# Antibody Fv designs against a Kazal-like domain-containing protein from Timema

Target sequence: MLSSSLCRGEGCPEICPSVWQPLCAGVGGVETRTFSNMCQMVAHNCNQEAALVKIKDGVCDKDIQT

Starting Fv, with heavy (H:) and light (L:) chains each numbered sequentially: VH: EVQLVESGGGLVQPGGSLRLSCATSGYTFSSYGIHWMRQAPGKGLEWVAGIDLKKDTISHNQRFMDRFTISVDKSTSTAYMQMNSLRAEDTAVYYCAREYPSGKGYYFRRLDVWGQGTLVTVSS VL: DIQMTQSPSSLSASVGDRVTITCRASQDIDFRLNWYQQKPGKAPKLLIYYTFFLQSGVPSRFSGSGSGTDYTLTISSLQPEDFATYYCQQVYSSPYTFGQGTKVEIK

In silico complex, binder last:
């Protein structure tokens, strides 16, 4: 997965397509957050120097408990 | 406005040489890369070579390495490609393009601005 | 060298159609794939980089997907200005090879 530890924010992508293909991401198998698509997760990791990975397709369990 | 303008193309006989120029403007030349591509008439794109001006590193397609060399002049913000021992199969439009940007962090390498191309015709 | 194989080589479509173009790499390229559009007599124009991201000024009907060796460019509703040839390029390792192109023509 992408790492942005060397140059936060600089050169990070800005525009993702407006497609709904959600995924649940996290670290070590622990669900952290839902992204609307893979592009959004990659952009988040770049801008926040995060290392979230896809755990599963679809929303995280915590985001469908209503 | 970011611009790249190729020049130096023309008609040359087999075995001849040409030097192509890529004049750049509208951005900080030394902070980006420059790549050369070619496209034979009616054919697809082929990557020839590139230079990362921030790291001063050059990469070549080994198919052309013995005959084509790239260089830059930072004082004039111009890239060059010297083509020697030209053959009929080298007939193509040659493009230069800017690589967005070289540096630390994520490498979202891409050719974001292209020149209009310059035609090289190798014919006896 | 990493070979890039596009399919189809050409297609005919009507305005409004959903168009899908695929690009297969001879090895895993870890999302490092770009898409370009080229109209006759013009230089290529960057559409998408790193599989997913739209270049500034590119219409939202364009999207990219894929992983590993298999990548896809999708135009959700084809417009008259989209009739062009499309190329993928891997930027994983030198030489940074292009696919052979996919020509999208009016039906």
């Amino acid at each position: 997965m992408l790492s942005s530890s060397l140059c936060r924010g600089e050169g990070c992508p800005e525009i993702c397509p407006s497609v709904w293909q959600p995924l649940c991401a996290g670290v070590g198998g622990v669900e952290t957050r839902t992204f609307s698509n893979m592009c959004q997760m990659v952009a988040h990791n770049c801008n926040q120097e995060a290392a979230l990975v896809k755990i599963k397709d679809g929303v995280c369990d915590k985001d469908i408990q209503t | 406005e970011v611009q790249l303008v190729e020049s130096g193309g023309g008609l040359v006989q087999p075995g001849g040489s040409l030097r192509l120029s890529c004049a750049t403007s509208g951005y900080t030349f030394s902070s980006y890369g420059i790549h050369w591509m070619r496209q034979a008439p009616g054919k697809g794109l082929e990557w020839v070579a590139g230079i990362d001006l921030k790291k001063d590193t050059i990469s070549h397609n080994q198919r052309f390495m013995d005959r084509f060399t790239i260089s830059v002049d930072k004082s004039t913000s111009t890239a060059y490609m010297q083509m020697n021992s030209l053959r009929a199969e080298d007939t193509a439009v040659y493009y230069c393009a800017r690589e967005y940007p070289s540096g630390k962090g994520y490498y979202f390498r891409r050719l974001d601005v292209w020149g209009q191309g310059t035609l090289v015709t190798v014919s006896s | 060298d990493i070979q890039m194989t596009q399919s189809p080589s050409s297609l005919s479509a009507s305005v409004g159609d959903r168009v899908t173009i695929t690009c297969r790499a001879s090895q895993d390229i870890d999302f490092r794939l770009n898409w370009y559009q080229q109209k006759p007599g013009k230089a290529p124009k960057l559409l998408i980089y790193y599989t997913f991201f739209l270049q500034s000024g590119v219409p939202s009907r364009f999207s990219g997907s894929g992983s590993g060796t298999d990548y896809t460019l999708t135009i959700s509703s084809l417009q008259p200005e989209d009739f062009a040839t499309y190329y993928c390029q891997q930027v994983y390792s030198s030489p940074y090879t292009f696919g052979q192109g996919t020509k999208v023509e009016i039906k």

All structures, and every gain, loss or tie in binding, were computed rather than measured.

Design 1. L:phenylalanine 53 was changed to isoleucine. Its ring, in CDR-L2, had rested against target Pro13, Cys16, Cys39, Val42 and Ala43. The isoleucine form was predicted to grip the target less tightly than the parent sequence and was dropped. No reliable bound structure emerged. Isoleucine is hydrophobic too, but being smaller and branched, it probably could not span this patch as a flat ring did.

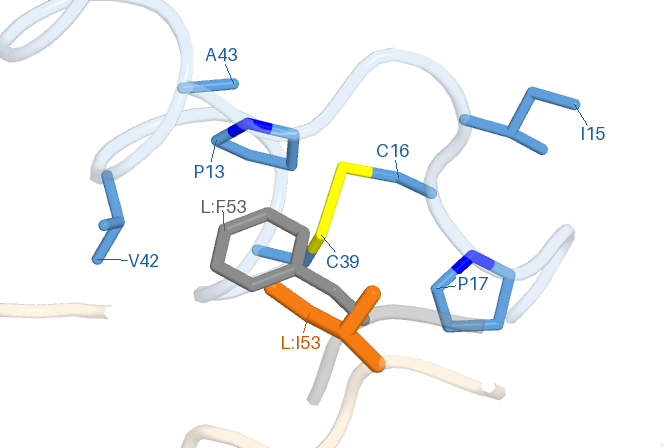
L:Phe53 to isoleucine near target Pro13, Cys16, Cys39, Val42 and Ala43, with the old side chain gray, the new one orange and target residues blue. Only one of the repeated predictions is pictured each time, with dashes for its possible hydrogen bonds; the text follows the consensus of the predictions, so the two can differ.

Design 2. H:glycine 105 became histidine and L:leucine 54 became isoleucine. The CDR-H3 glycine had made no lasting contact, while the CDR-L2 leucine had touched target Ile15 and Pro17 and shared a backbone hydrogen bond with Ile15. The variant's predicted affinity came out ahead, making it the parent sequence. The binding pose shifted, and H:His105 met target Gly11, Cys12 and Cys46 and hydrogen-bonded to the Glu10 backbone. L:Ile54 kept leucine's contacts. Filling empty space with histidine was a plausible explanation, though neither mutation was tested alone.

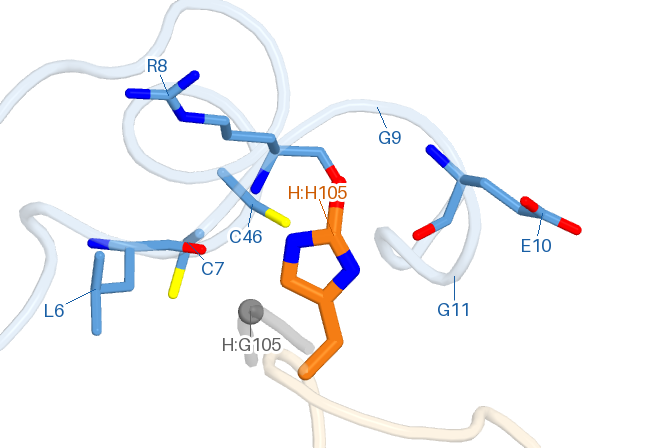
H:Gly105 to histidine, with target Glu10, Gly11 and Cys46.

Design 3. L:phenylalanine 31 became methionine and L:phenylalanine 53 became leucine. The first, in CDR-L1, had only grazed target Met38; the second had covered the patch around Pro13 and Cys39. Against the parent sequence, predicted binding was far weaker, and both mutations were discarded. The complex could not be modelled with confidence. Losing the ring at L:53 was the likelier cause, given design 1, but the methionine may have contributed.

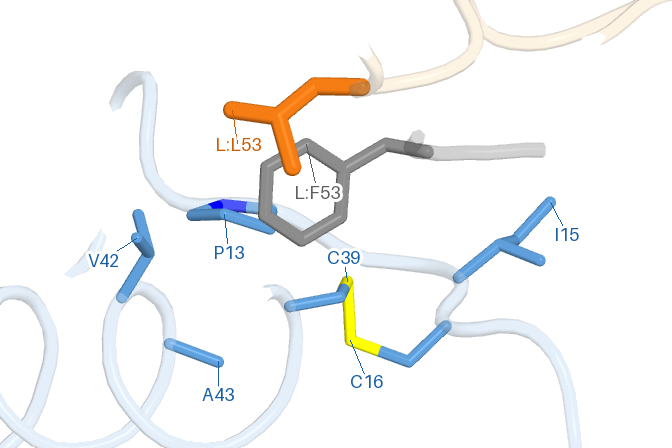
L:Phe53 to leucine, with target Pro13, Cys16, Cys39, Val42 and Ala43.

Design 4. H:tyrosine 32 became phenylalanine and L:tyrosine 50 became lysine. The former, in CDR-H1, had brushed target Glu10, and the latter, in CDR-L2, had lain against Val42. Set against the parent sequence, the variant's computed binding was far inferior, and it was not kept. Its position on the target was uncertain. A charged lysine would be a poor partner for a hydrophobic valine, although the two mutations were not separated.

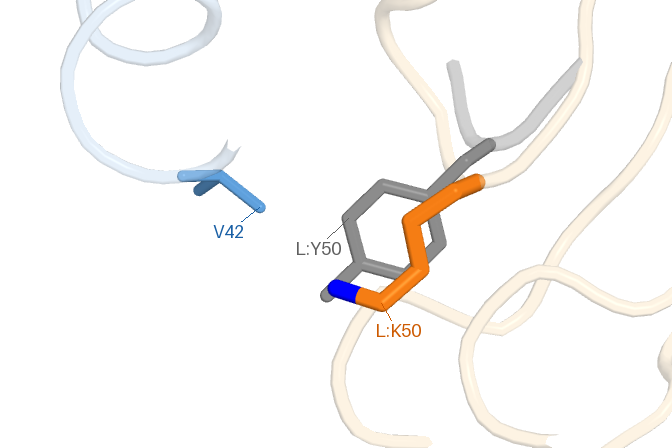
L:Tyr50 to lysine, with target Val42.

Design 5. L:tyrosine 49 became phenylalanine and L:phenylalanine 52 became tyrosine, removing one hydroxyl and adding another. Framework residue L:Tyr49 had touched target Pro13, and L:Phe52, in CDR-L2, had touched Met38 and Cys39. The pair reduced predicted binding, so the parent sequence stood. Both new rings kept the same partners, leaving the loss unexplained by the contacts.

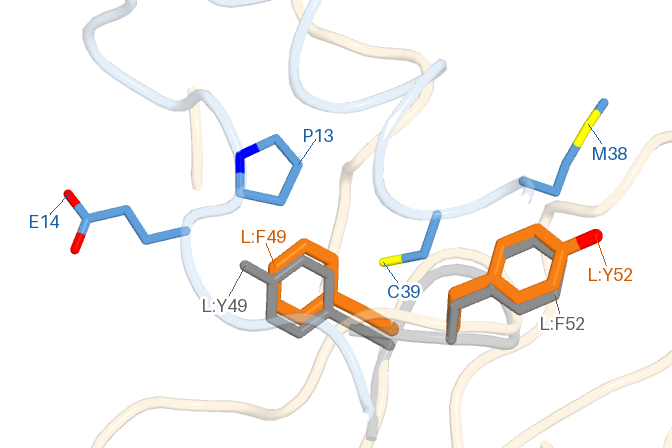
L:Phe52 to tyrosine and L:Tyr49 to phenylalanine, with target Pro13, Glu14, Met38 and Cys39.

Design 6. L:phenylalanine 52, which had leaned on target Met38 and Cys39, was changed to tryptophan. This form was predicted to hold the target more tightly and became the parent sequence. Tryptophan retained both contacts and also reached Val42, one turn along the target helix. Its larger ring system probably buried more of that hydrophobic face.

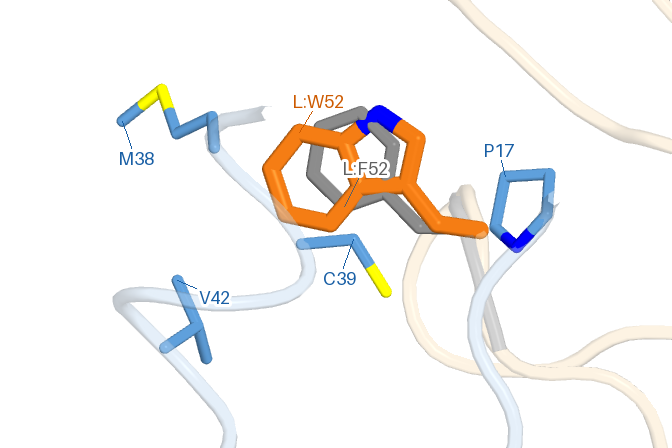
L:Phe52 to tryptophan, with target Met38, Cys39 and Val42.

Design 7. L:serine 56 was changed to arginine. The serine, in CDR-L2, had made only glancing contact with target Ile15. The variant's computed affinity came out ahead of the parent sequence, and the mutation was carried forward. Arginine formed a salt bridge with target Glu14, suggesting that a long, positive side chain could exploit an acidic group beyond serine's reach.

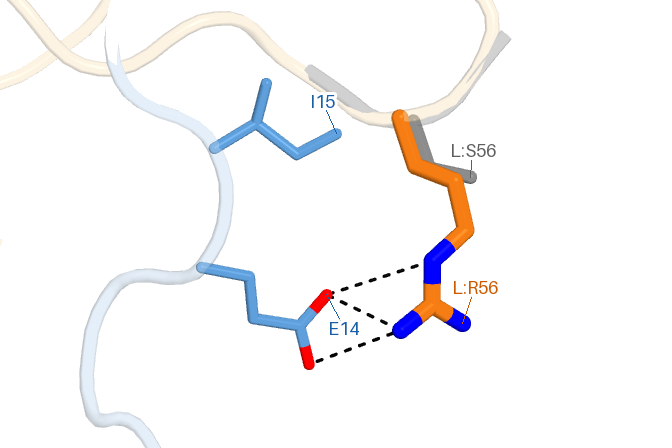
L:Ser56 to arginine, with target Glu14 and Ile15.

Design 8. H:proline 101 was changed to serine. The proline, in CDR-H3, had sat against target Gly11. Compared with the parent sequence, binding was predicted to be weaker, and proline stayed. Serine made no consistent contact. Glycine leaves its backbone open to close approach, and proline may have both covered that surface and stiffened the binder's loop.

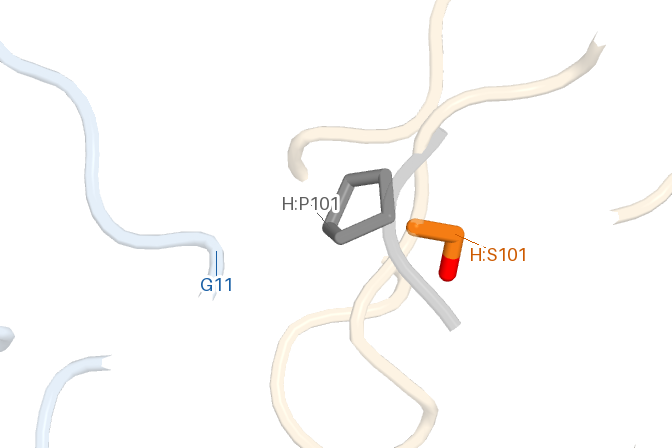
H:Pro101 to serine, with target Gly11.

Design 9. L:isoleucine 54 was changed to threonine. Isoleucine had touched target Ile15 and formed a backbone hydrogen bond with it. The variant's modelled binding was inferior to that of the parent sequence, so it was set aside. Both interactions survived, and the contacts alone did not account for the loss. A smaller, polar side chain may simply have shielded Ile15 less well.

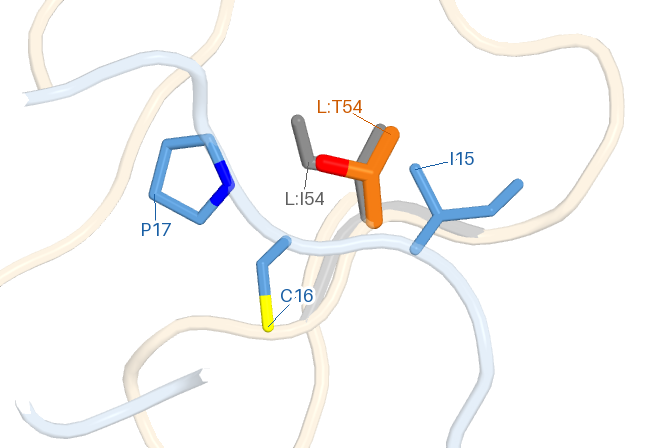
L:Ile54 to threonine, with target Ile15, Cys16 and Pro17.

Design 10. L:tyrosine 49 became arginine and L:phenylalanine 53 became tryptophan. Both had touched target Pro13, and the phenylalanine had also met Cys16, Cys39, Val42 and Ala43. Together the mutations sharply reduced predicted binding, and neither was retained. No dependable binding pose was found. Tryptophan may have been too bulky for this site, or arginine may have placed a charge against a nonpolar surface.

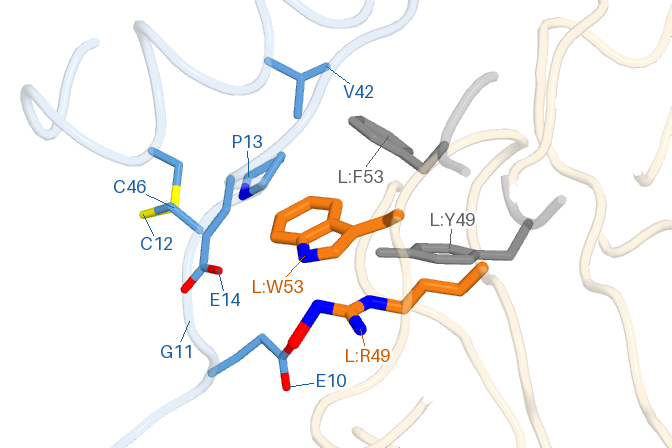
L:Phe53 to tryptophan and L:Tyr49 to arginine, with target Pro13, Glu14, Val42 and Cys46.

Design 11. L:phenylalanine 53 became histidine and L:isoleucine 54 became valine. These neighbors had engaged the hydrophobic patch around target Cys39 and the loop at Ile15, respectively. This form was predicted to grip far less tightly, leaving the parent sequence in place. Histidine kept target Pro13, Cys39 and Val42 but lost Cys16 and Ala43, and L:Phe31 lost touch with Met38. Valine preserved the interactions with Ile15. A smaller, more polar ring probably fitted the patch poorly, though valine could have shared the cost.

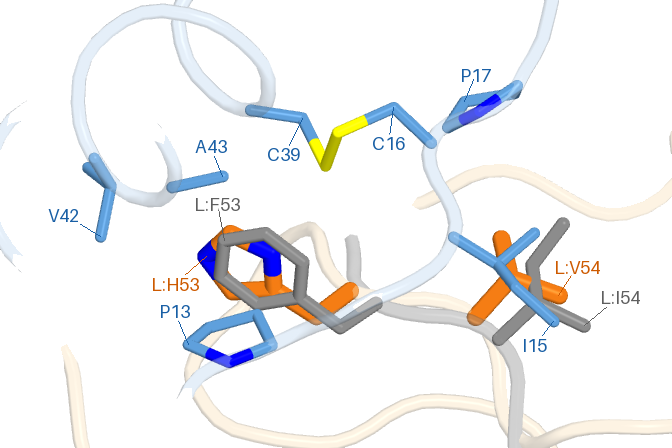
L:Phe53 to histidine and L:Ile54 to valine, with target Pro13, Ile15, Cys16, Cys39, Val42 and Ala43.

Design 12. H:lysine 104 became asparagine and L:tyrosine 50 became histidine. The CDR-H3 lysine had formed a salt bridge with target Glu49, and the tyrosine had covered Val42. Predicted affinity came out behind the parent sequence, and the pair was dropped. Asparagine made no regular contact, histidine only skimmed Val42, and H:Tyr100 no longer lay against target Gly11. The lost charge pair and the thinner hydrophobic contact could each have mattered.

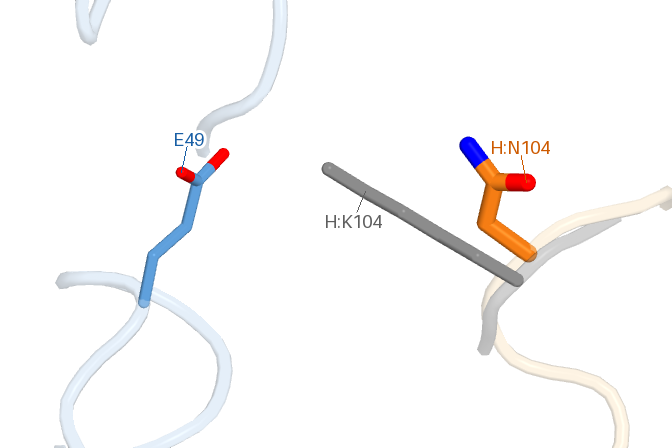
H:Lys104 to asparagine, with target Glu49.

Design 13. H:tyrosine 32 became asparagine and L:proline 95, in CDR-L3, became serine. Neither had been in sustained contact with the target in the parent sequence. By comparison, the variant's predicted binding was stronger, and both mutations were carried forward. Neither new residue engaged the target, so the contacts offered no explanation. An indirect effect on loop shape was possible, from either mutation or both.

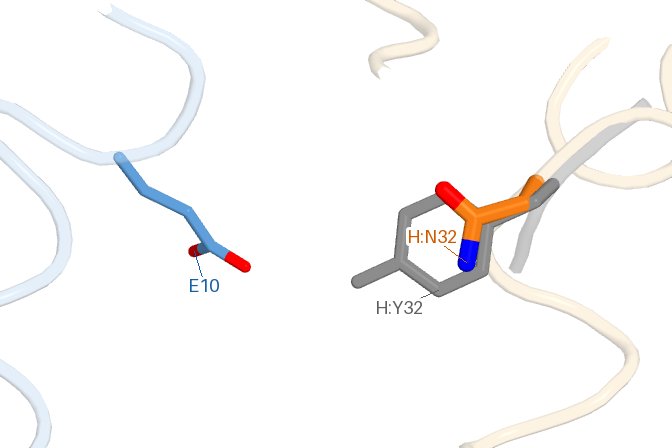
H:Tyr32 to asparagine, with target Glu10.

Design 14. L:isoleucine 54 was changed to phenylalanine. In the parent sequence, isoleucine had touched target Ile15 and Pro17 alongside its backbone hydrogen bond. The two variants were about indistinguishable in computed binding, and isoleucine was retained. Phenylalanine kept those interactions and added target Cys16 without evident benefit. Taken with design 9, this suggested that the position needed hydrophobic bulk but tolerated different shapes.

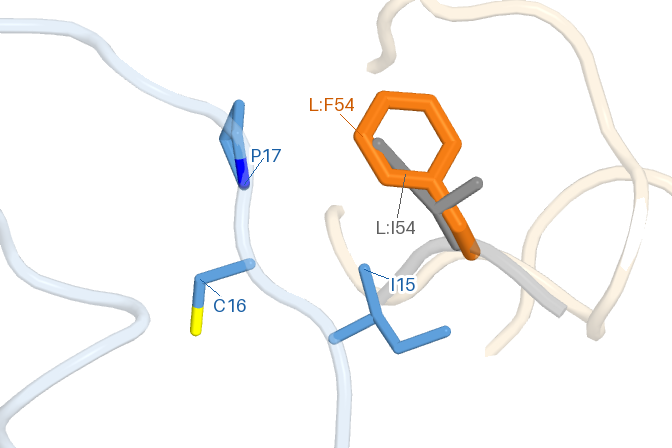
L:Ile54 to phenylalanine, with target Ile15, Cys16 and Pro17.

Design 15. L:tyrosine 50, which had rested on target Val42, was changed to valine. The mutation lowered predicted binding relative to the parent sequence and was not adopted. Valine fell out of contact, and L:Ile54 lost target Pro17; a new hydrogen bond from H:Arg110 to the target Gly11 backbone did not make up the difference. Valine was probably too short, and the results with lysine and histidine were also consistent with a preference for a large aromatic ring.

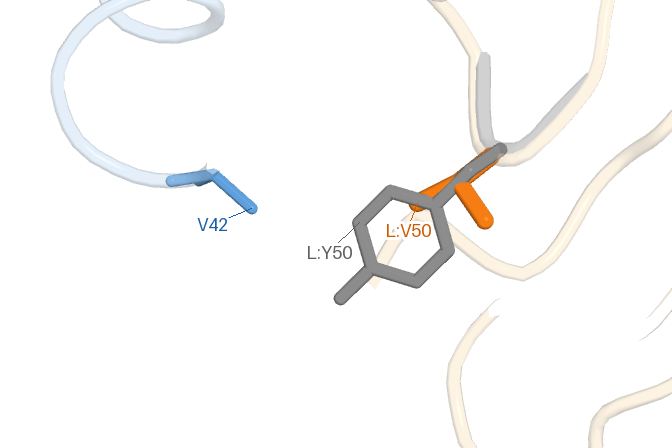
L:Tyr50 to valine, with target Val42.

Design 16. H:histidine 105 became leucine and L:isoleucine 54 reverted to leucine. Histidine had touched target Gly11, Cys12 and Cys46, while isoleucine had touched Ile15 and Pro17 and bonded to the Ile15 backbone. This form was predicted to hold the target far less tightly than the parent sequence and was discarded. H:Leu105 kept histidine's partners, and L:Leu54 kept its interactions with Ile15 but lost Pro17. The salt bridge between H:Lys104 and target Glu49 also disappeared. Leucine may have repositioned CDR-H3, but the large loss could not be assigned to either mutation.

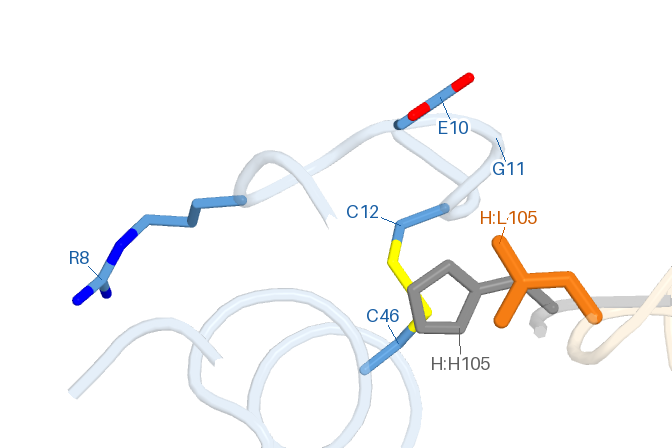
H:His105 to leucine, with target Glu10, Gly11, Cys12 and Cys46.

The best sequence overall was design 13, which had a confidently modelled interface and was predicted to bind far better than the starting Fv. It carried H:Asn32, H:His105, L:Trp52, L:Ile54, L:Arg56 and L:Ser95.

Final sequence: VH: EVQLVESGGGLVQPGGSLRLSCATSGYTFSSNGIHWMRQAPGKGLEWVAGIDLKKDTISHNQRFMDRFTISVDKSTSTAYMQMNSLRAEDTAVYYCAREYPSGKHYYFRRLDVWGQGTLVTVSS VL: DIQMTQSPSSLSASVGDRVTITCRASQDIDFRLNWYQQKPGKAPKLLIYYTWFIQRGVPSRFSGSGSGTDYTLTISSLQPEDFATYYCQQVYSSSYTFGQGTKVEIK

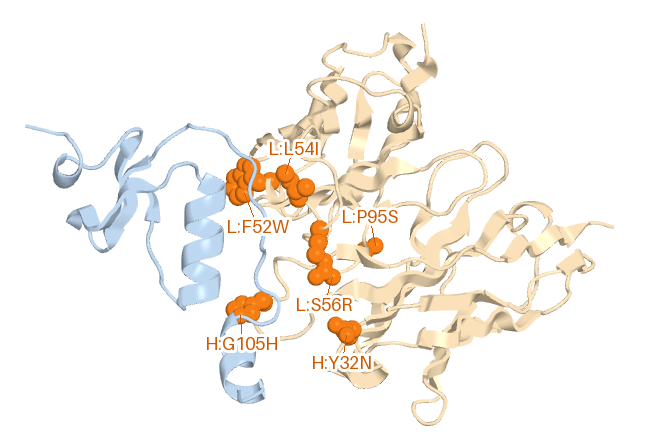
The whole final complex, with the target pale blue, the binder pale orange and side chains that differ from the start shown as orange spheres.

The predictions favored a binder that covered the target's helix from Met38 to Cys46 and the adjacent loop from Gly11 to Pro17, largely with rings. L:Phe53 bridged the two, and every design that replaced it fared worse, although only isoleucine was tested alone. Along the helix, the favored residues were tryptophan at L:52 and tyrosine at L:50. L:54 suited a sizeable hydrophobic side chain, with its backbone bonded to target Ile15. L:Tyr49 touched target Pro13 and hydrogen-bonded to the Glu14 backbone.

In CDR-H3, the favored arrangement placed H:Tyr100 and H:Pro101 against target Gly11, H:His105 against Gly11, Cys12 and Cys46, and H:Phe108, which was never varied, against Pro13, Val42 and Cys46. Positive charge suited the acidic edges. H:Lys104 paired with target Glu49, and arginine at L:56 improved predicted binding, though its salt bridge to Glu14 was not among the final model's contacts. The changes to avoid, on these predictions, were shrinking the rings at L:50 and L:53, replacing H:Pro101 with serine, and putting polar or charged side chains against the hydrophobic center.